A glutamate on a helix of the heme-degrading monooxygenase HmoA, from Streptosporangiales, marks the site studied here. The starting nanobody meets this one target residue with a salt bridge, a hydrogen bond and aromatic packing.

Target sequence: MIARVWRATAAHPGQYRRVFEEEVLHDLQEVPGFRGAYLLADGPELVTLTLFDSMAAVRRFAGDGYEHEHVTPAARATLLRSDPAVRHYEVLAQADGPGG

Starting nanobody: QLQLVESGGGLVQAGGSLRLSCTASGFGGRSGWFRQGPGKEREFVASIYKYTGSTYYADSVKGRFTISRDNAKNTLYLQMNSLKSEDTAVYYCATAEGAYSRGYYPESYDYWGKGTRVTVSS

Predicted starting complex, target first:
């Protein structure tokens, strides 16, 4: 399993959240091998964490240029800046939380 | 080094049909059609996602236009039915490696054809 990590800064994180929910999540949900996504915030700092079965699944989403960010006009309008480089990590261990 | 070549444009009467073709040496994860009408900016028409066959359409063409692919021929099609004068434009095919924004934004596409002109007479 692969974790894809991208970082950005937004003055109003809720505005980016709406773009993420309306555009990015829809794109991700049609990708074979997509496993899950998290949009994280610490004040104005944003991180997207997206999980895929494999690097092949990452490439189905991001193409061969998967190490470069892709920022739509709608997303760009909500951001102060973003990291043009996207990082990928192999997930070496994982666990679900206890059921409730 | 991808080369995209549109064909099938021409003059057609309102209410008629036309089929556009786009041939390429290869298509990426998302392929689509855009158009630019007189005095307008280039606008999204339709897109298709390689891995699932999912399709998306501009509201102005829904129900009238159909995008499709023939993988064996490396060809992308746009079937245009019930044509209106407002459909008059230069039509461009495009392809992108990724699946971004359902293909709505021209900036998401890496390669473009030269265009084929469609004129719809009243």
């Amino acid at each position: 399993m692969i974790a894809r990590v991208w970082r950005a800064t937004a003055a109003h994180p809720g505005q980016y959240r709406r773009v993420f929910e309306e555009e990015v999540l829809h794109d991700l949900q049609e990708v074979p091998g997509f496993r899950g996504a998290y949009l994280l915030a610490d004040g104005p700092e944003l991180v997207t964490l997206t999980l895929f079965d494999s690097m092949a699944a990452v490439r189905r989403f991001a193409g061969d240029g998967y190490e470069h960010e892709h920022v739509t006009p709608a997303a760009r309008a909500t951001l102060l800046r973003s990291d043009p480089a996207v990082r990928h990590y192999e997930v070496l261990a994982q666990a679900d939380g206890p059921g409730g | 080094q991808l080369q995209l070549v549109e064909s099938g444009g021409g003059l057609v009467q309102a209410g008629g049909s036309l089929r556009l073709s786009c041939t390429a040496s290869g298509f990426g994860g998302r392929s689509g059609w855009f158009r630019q009408g007189p005095g307008k900016e280039r606008e999204f028409v339709a897109s298709i996602y390689k891995y699932t066959g999912s399709t998306y359409y501009a509201d102005s063409v829904k129900g009238r236009f159909t995008i499709s692919r023939d993988n064996a021929k490396n060809t992308l099609y746009l079937q245009m039915n019930s044509l209106k004068s407002e459909d008059t434009a230069v039509y461009y095919c495009a392809t992108a490696e990724g699946a971004y924004s359902r293909g709505y934004y021209p900036e998401s596409y890496d390669y473009w054809g030269k265009g084929t002109r469609v004129t719809v007479s009243s």

All structures and outcomes here are computed predictions, with no measurement behind them. Numbering is sequential along each chain and follows no antibody scheme, and the glutamate is the target's E30. Every change is made in the binder, and each variant is compared with the incumbent, the best design so far.

## Y100T

Q: Does Y100T give better predicted affinity than the starting design has?

A: No, predicted affinity is poorer. The binder's Y100 lies against the target's F61, A62 and H70 and hydrogen-bonds to the A62 backbone. With threonine, no reliable pose emerges, probably because so short a side chain cannot span that surface.

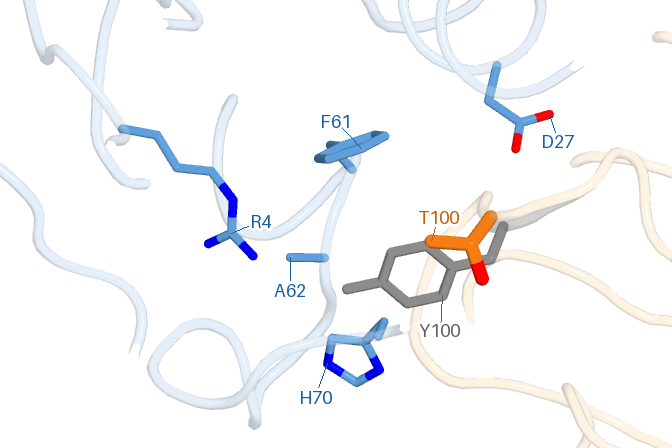
Y100T, with the old side chain in gray, the new one in orange and target residues, including F61, A62 and H70, in blue. The close-ups each come from a single predicted structure, whose polar contacts are dashed; the discussion ignores those that don't recur across predictions.

## Y51R

Q: Does Y51R raise, lower or preserve predicted binding?

A: It lowers it sharply. The binder's Y51 rests on the target's P32 and R60, whereas the arginine variant cannot be placed with confidence. Proline makes a good partner for an aromatic ring, and arginine plausibly sacrifices that fit while bringing a like charge near R60.

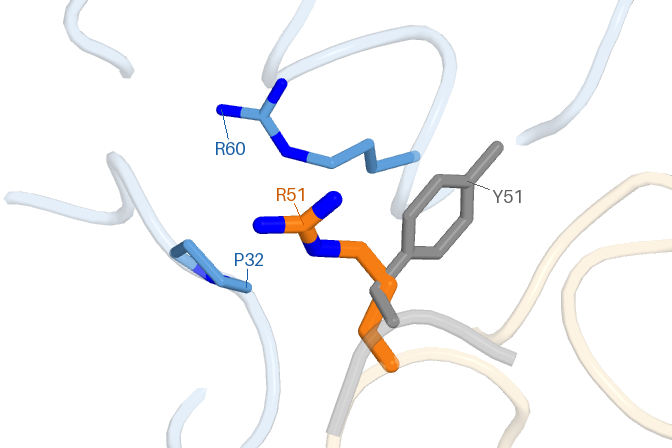
Y51R beside the target's P32 and R60.

## Y51K

Q: True or false: Y51K makes the nanobody a weaker predicted binder?

A: True, it is predicted to be much weaker. Lysine also removes the ring from the target's P32 and R60 and leaves the pose uncertain. Neither variant separates the cost of adding charge from that of losing tyrosine.

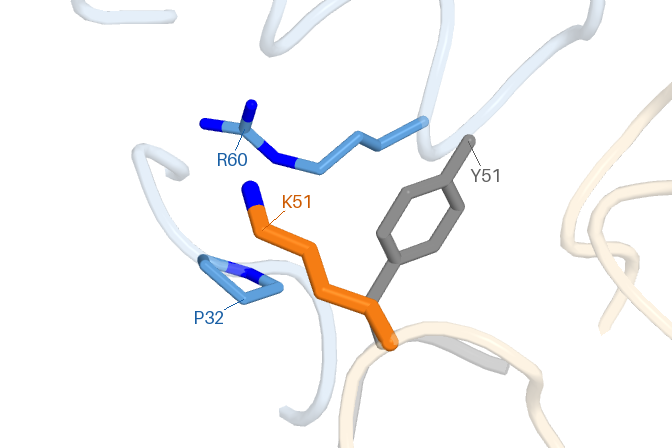
Y51K laid onto the incumbent's pose, with the target's P32 and R60.

## R30Y

Q: Is the R30Y variant predicted to be the better binder?

A: No, it is predicted to be worse. The binder's R30 forms a salt bridge with the target's E30, which neutral tyrosine cannot reproduce. That loss is a likely cause, though the variant offers no dependable pose to inspect.

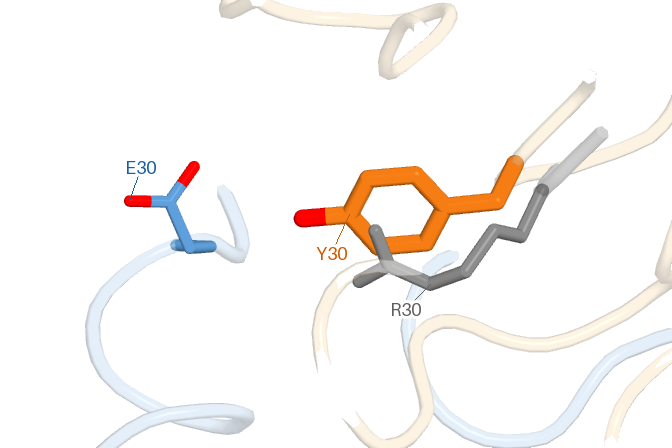
The binder's R30Y change beside the target's E30.

## Y105R

Q: Would ordering Y105R be expected to give me a better binder?

A: No, expect a worse one. The binder's Y105 hydrogen-bonds to the target's E23 and nestles against E23, T72 and P73. Arginine could in principle pair with the glutamate, but no convincing pose results, suggesting that the ring's fit matters more here.

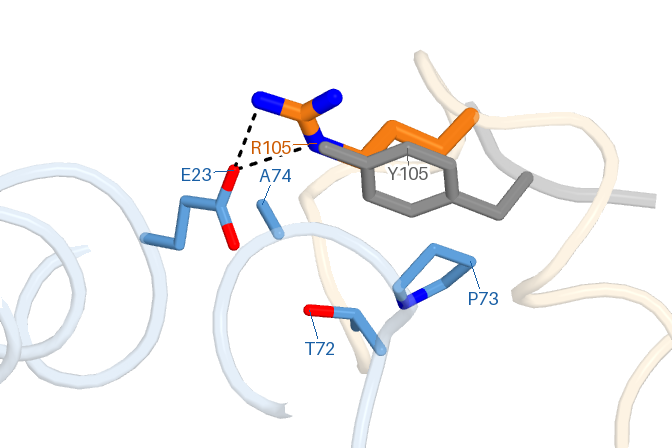
Y105R with the target's E23, T72, P73 and A74.

## R102Y

Q: Briefly: R102Y and predicted binding?

A: The change impairs it. The binder's R102 leans on and hydrogen-bonds to the target's H26, while its backbone bonds to D27. The variant's placement is uncertain. A flexible, positive side chain may suit this acidic helix better than a rigid ring.

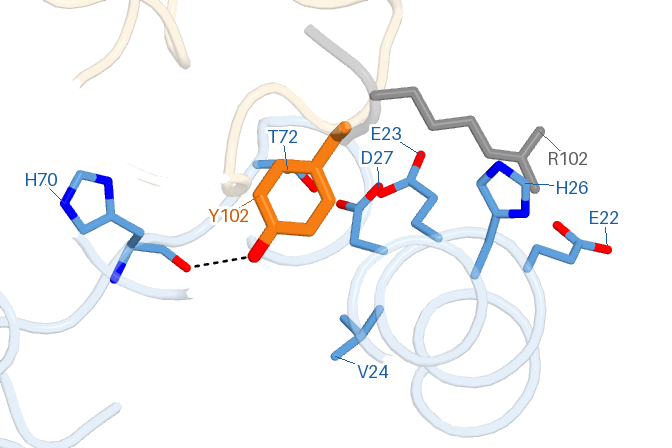
R102Y near the target's E22, E23, H26 and D27.

## S101G

Q: Does S101G give better predicted affinity than the incumbent has?

A: Yes, predicted affinity is better, and this variant becomes the incumbent. Glycine keeps serine's backbone hydrogen bond to the target's D27, and the differences appear elsewhere. The binder's Y49 trades a hydrogen bond to the target's R60 backbone for one to D27, and its T52 moves from the target's P32 to E30. The binder's R30 loses its salt bridge. Glycine's flexibility may let the loop settle more comfortably, but these mixed exchanges do not clearly explain the gain.

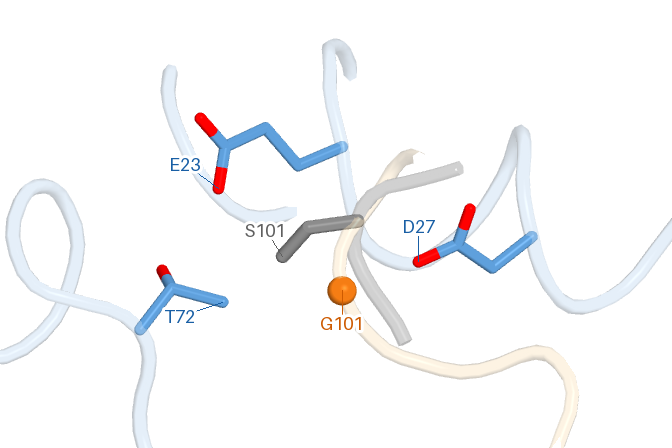
S101G with the target's E23, D27 and T72.

## Y49K

Q: Does Y49K raise, lower or preserve modelled binding?

A: It lowers it. The binder's Y49 hydrogen-bonds to the target's D27 and presses against E30, and lysine forms salt bridges with both. However, the binder's R102 loses its contact with the target's E23 and its backbone bond to D27, and the binder's Y105 loses its hydrogen bond to E23. The new charge pairs apparently fail to repay these losses and the missing ring.

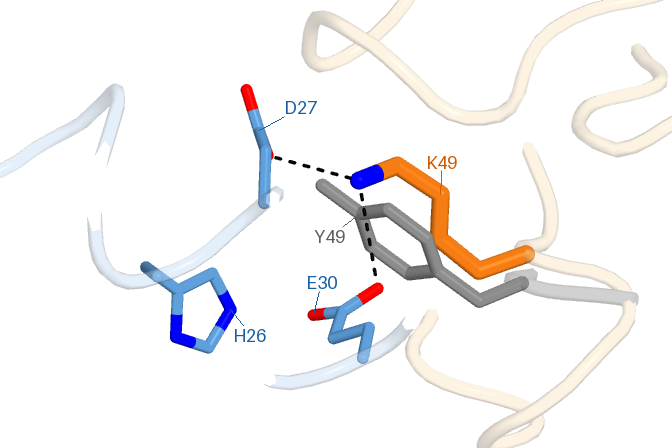
Y49K with the target's H26, D27 and E30.

## G98Y

Q: True or false: G98Y weakens predicted binding?

A: True, and by a wide margin. The binder's G98 only grazes the target from R60 to G63, and the tyrosine variant finds no trustworthy pose. Light contact need not mean spare room: the ring may crowd the target or distort a turn that depends on glycine.

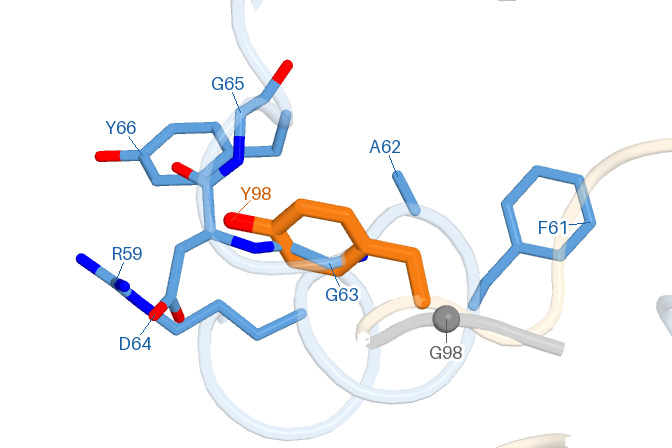
G98Y laid onto the incumbent's pose, near the target's F61, A62, G63 and D64.

## S54Y

Q: Is the S54Y variant predicted to be the better binder?

A: No, it is predicted to be worse. The binder's S54 hydrogen-bonds to the target's E30, while tyrosine merely lies against it. A small, well-placed hydroxyl probably serves the carboxylate better than extra bulk.

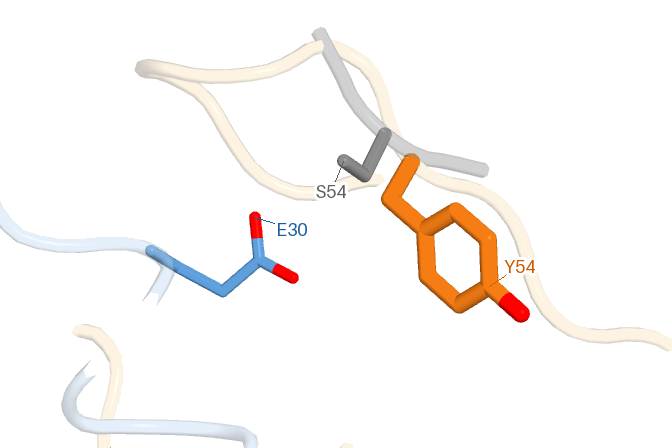
S54Y beside the target's E30.

## G29N

Q: Would ordering G29N be expected to give me a better binder than I have now?

A: Yes, expect a far better one. The binder's G29 has no consistent contact with the target, whereas asparagine hydrogen-bonds to the target's backbone at E30 and R60. Its short amide seems to add an anchor that outweighs the loss of the bond from the binder's Y49 to the target's D27. The incumbent now carries G29N and S101G.

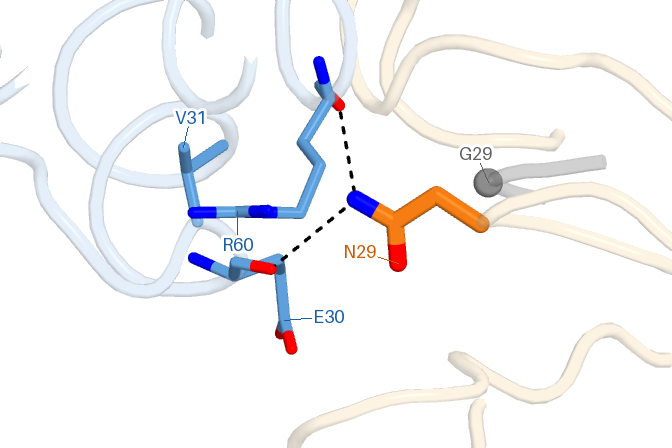
G29N with the target's E30, V31 and R60.

## Y51N

Q: Briefly: Y51N and computed binding?

A: The change impairs it severely. Tyrosine covers the target's P32 and R60, but asparagine reaches only P32. Since asparagine is neutral, charge repulsion cannot explain all the results at this position, and loss of the broad ring is the likelier common cause.

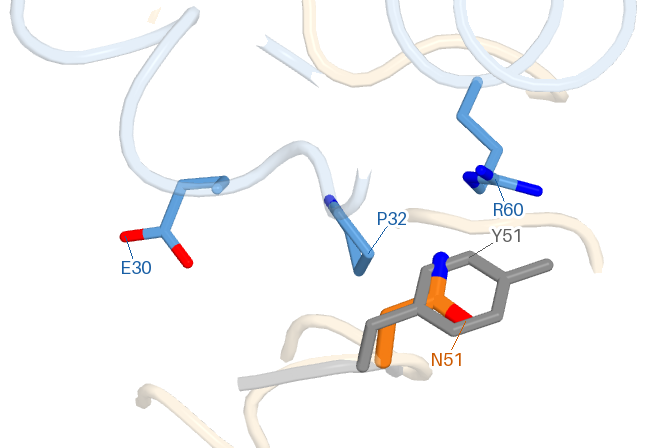
Y51N with the target's E30, P32 and R60.

## A99G

Q: Does A99G give better predicted affinity than the incumbent has?

A: No, predicted affinity is far poorer. The binder's A99 bonds backbone to backbone with the target's R60 and F61, while glycine only brushes D27 and F61. The pose shifts: the binder's R30 and Y49 engage the target's D27, but its G101 and R102 lose their backbone bonds there, and its N29 loses the bond to R60. Alanine's methyl group may keep the loop in the shape those bonds need.

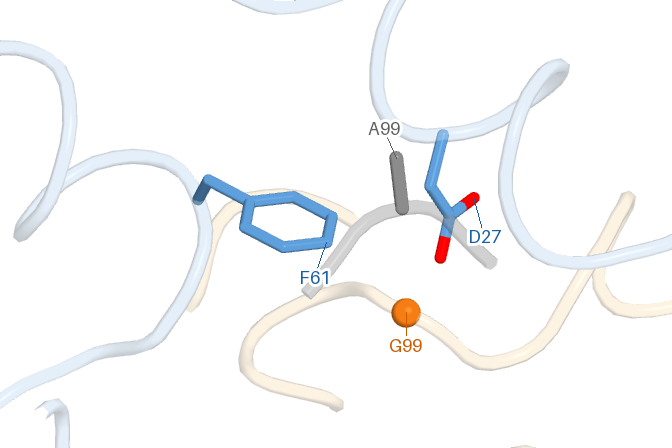
A99G with the target's D27 and F61, the earlier binder laid onto the new pose.

## Y49K with G29N

Q: With G29N in place, does Y49K raise, lower or preserve predicted binding?

A: It lowers it greatly. In this incumbent the binder's Y49 sits against the target's E30, and the lysine variant yields no reliable pose. Lysine loses in both backgrounds, which suggests that the ring is useful even with acidic residues nearby.

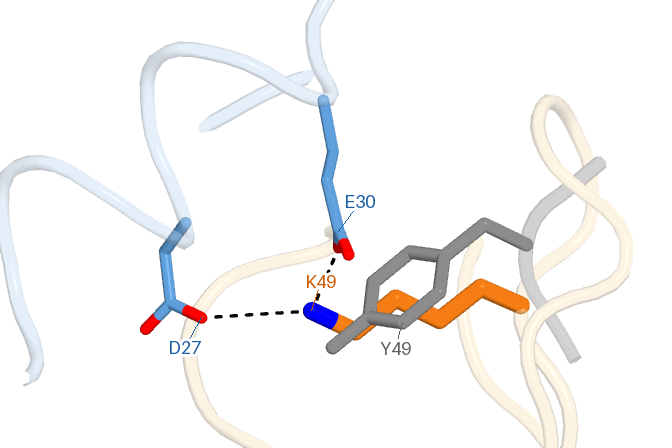
Y49K beside the target's D27 and E30.

## Y51Q

Q: True or false: Y51Q makes the nanobody a weaker predicted binder?

A: True, it is predicted to be far weaker. Glutamine touches the target's P32 and R60 just as tyrosine does, so the contact partners alone do not explain the drop. A flexible amide presumably covers them less well than a flat ring.

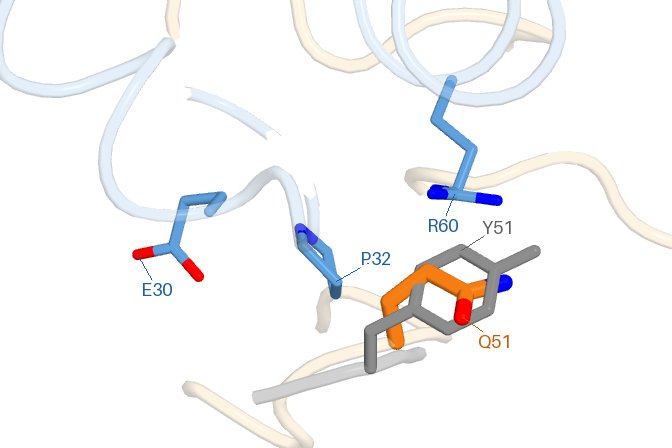
Y51Q with the target's E30, P32 and R60.

## A99I

Q: Is the A99I variant predicted to be the better binder?

A: No, it is predicted to be far worse. Isoleucine adds packing against the target's E30, V31 and F61 and keeps the backbone bond to F61, but loses the one to R60. Together with the glycine result, this suggests that alanine is the size that best aligns the two backbones.

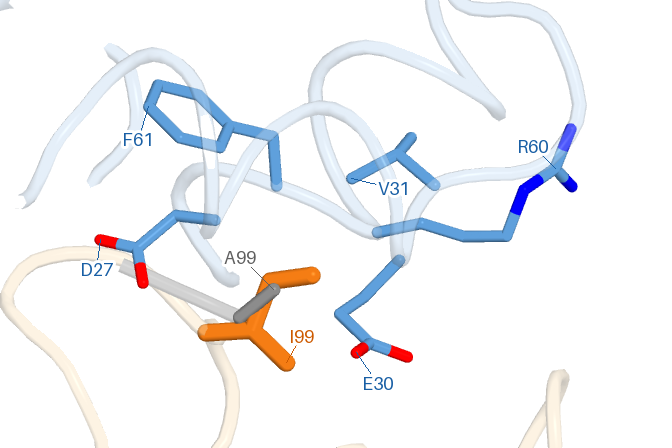
A99I among the target's E30, V31, R60 and F61.

## Y104R

Q: Would ordering Y104R be expected to give me a better binder?

A: Yes, expect a better one, and the change is kept. The binder's Y104 hardly reaches the target's E23, whereas arginine forms a salt bridge with it. The binder's R30 also regains its bridge to the target's E30, while its E107 loses contact with the target's P73. Charge probably helps here because the ring it replaces does little at the interface.

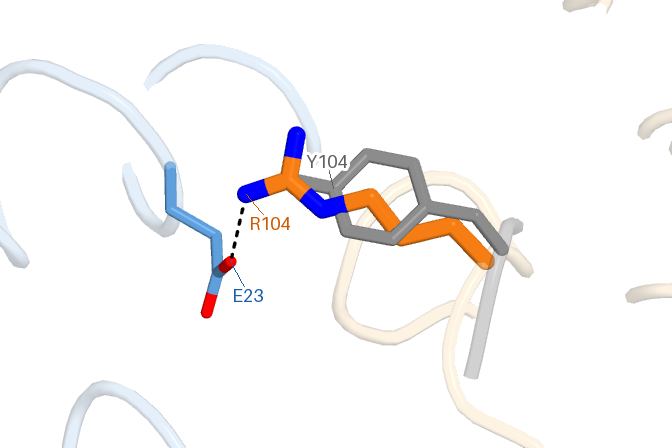
Y104R beside the target's E23.

## What the predictions favor

The best design combines G29N, S101G and Y104R. It has a confidently modelled interface and is predicted to bind far better than the start.

Final sequence: QLQLVESGGGLVQAGGSLRLSCTASGFGNRSGWFRQGPGKEREFVASIYKYTGSTYYADSVKGRFTISRDNAKNTLYLQMNSLKSEDTAVYYCATAEGAYGRGRYPESYDYWGKGTRVTVSS

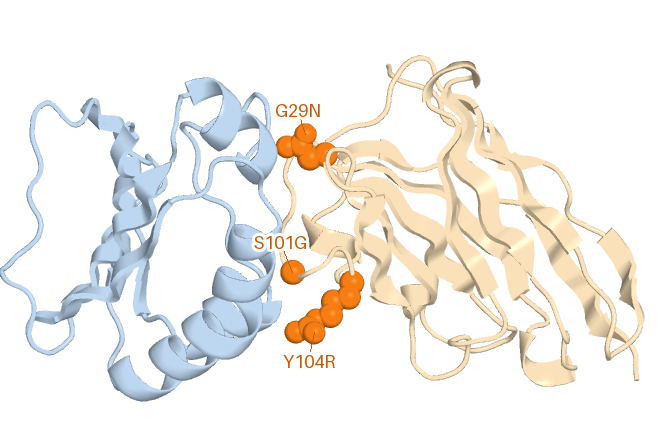
The whole final complex, with the target in pale blue, the binder in pale orange and the side chains that differ from the start as orange spheres.

The predictions favor tyrosine wherever it already covers target surface: the binder's Y49 on E30, V31 and P32, its Y51 on P32 and R60, its Y100 on F61, A62 and H70, and its Y105 on E23, T72 and P73. Among these, Y51 suffers heavily with every replacement tried.

Around those rings, they favor arginine at binder positions 30 and 104, pairing with the target's E30 and E23, and at 102, whose backbone bonds to D27. Short polar side chains are preferred at 54, where serine beats tyrosine, and at 29, where asparagine bonds to the target's R59 and R60 backbone in the final model. The binder's long loop does best with glycine at 98, alanine at 99 and glycine at 101, the latter two making backbone bonds to the target's F61 and D27.

The predictions argue against trading a well-packed ring for a charged or smaller polar group, putting tyrosine at binder positions 30, 54, 98 or 102, and making A99 either smaller or larger.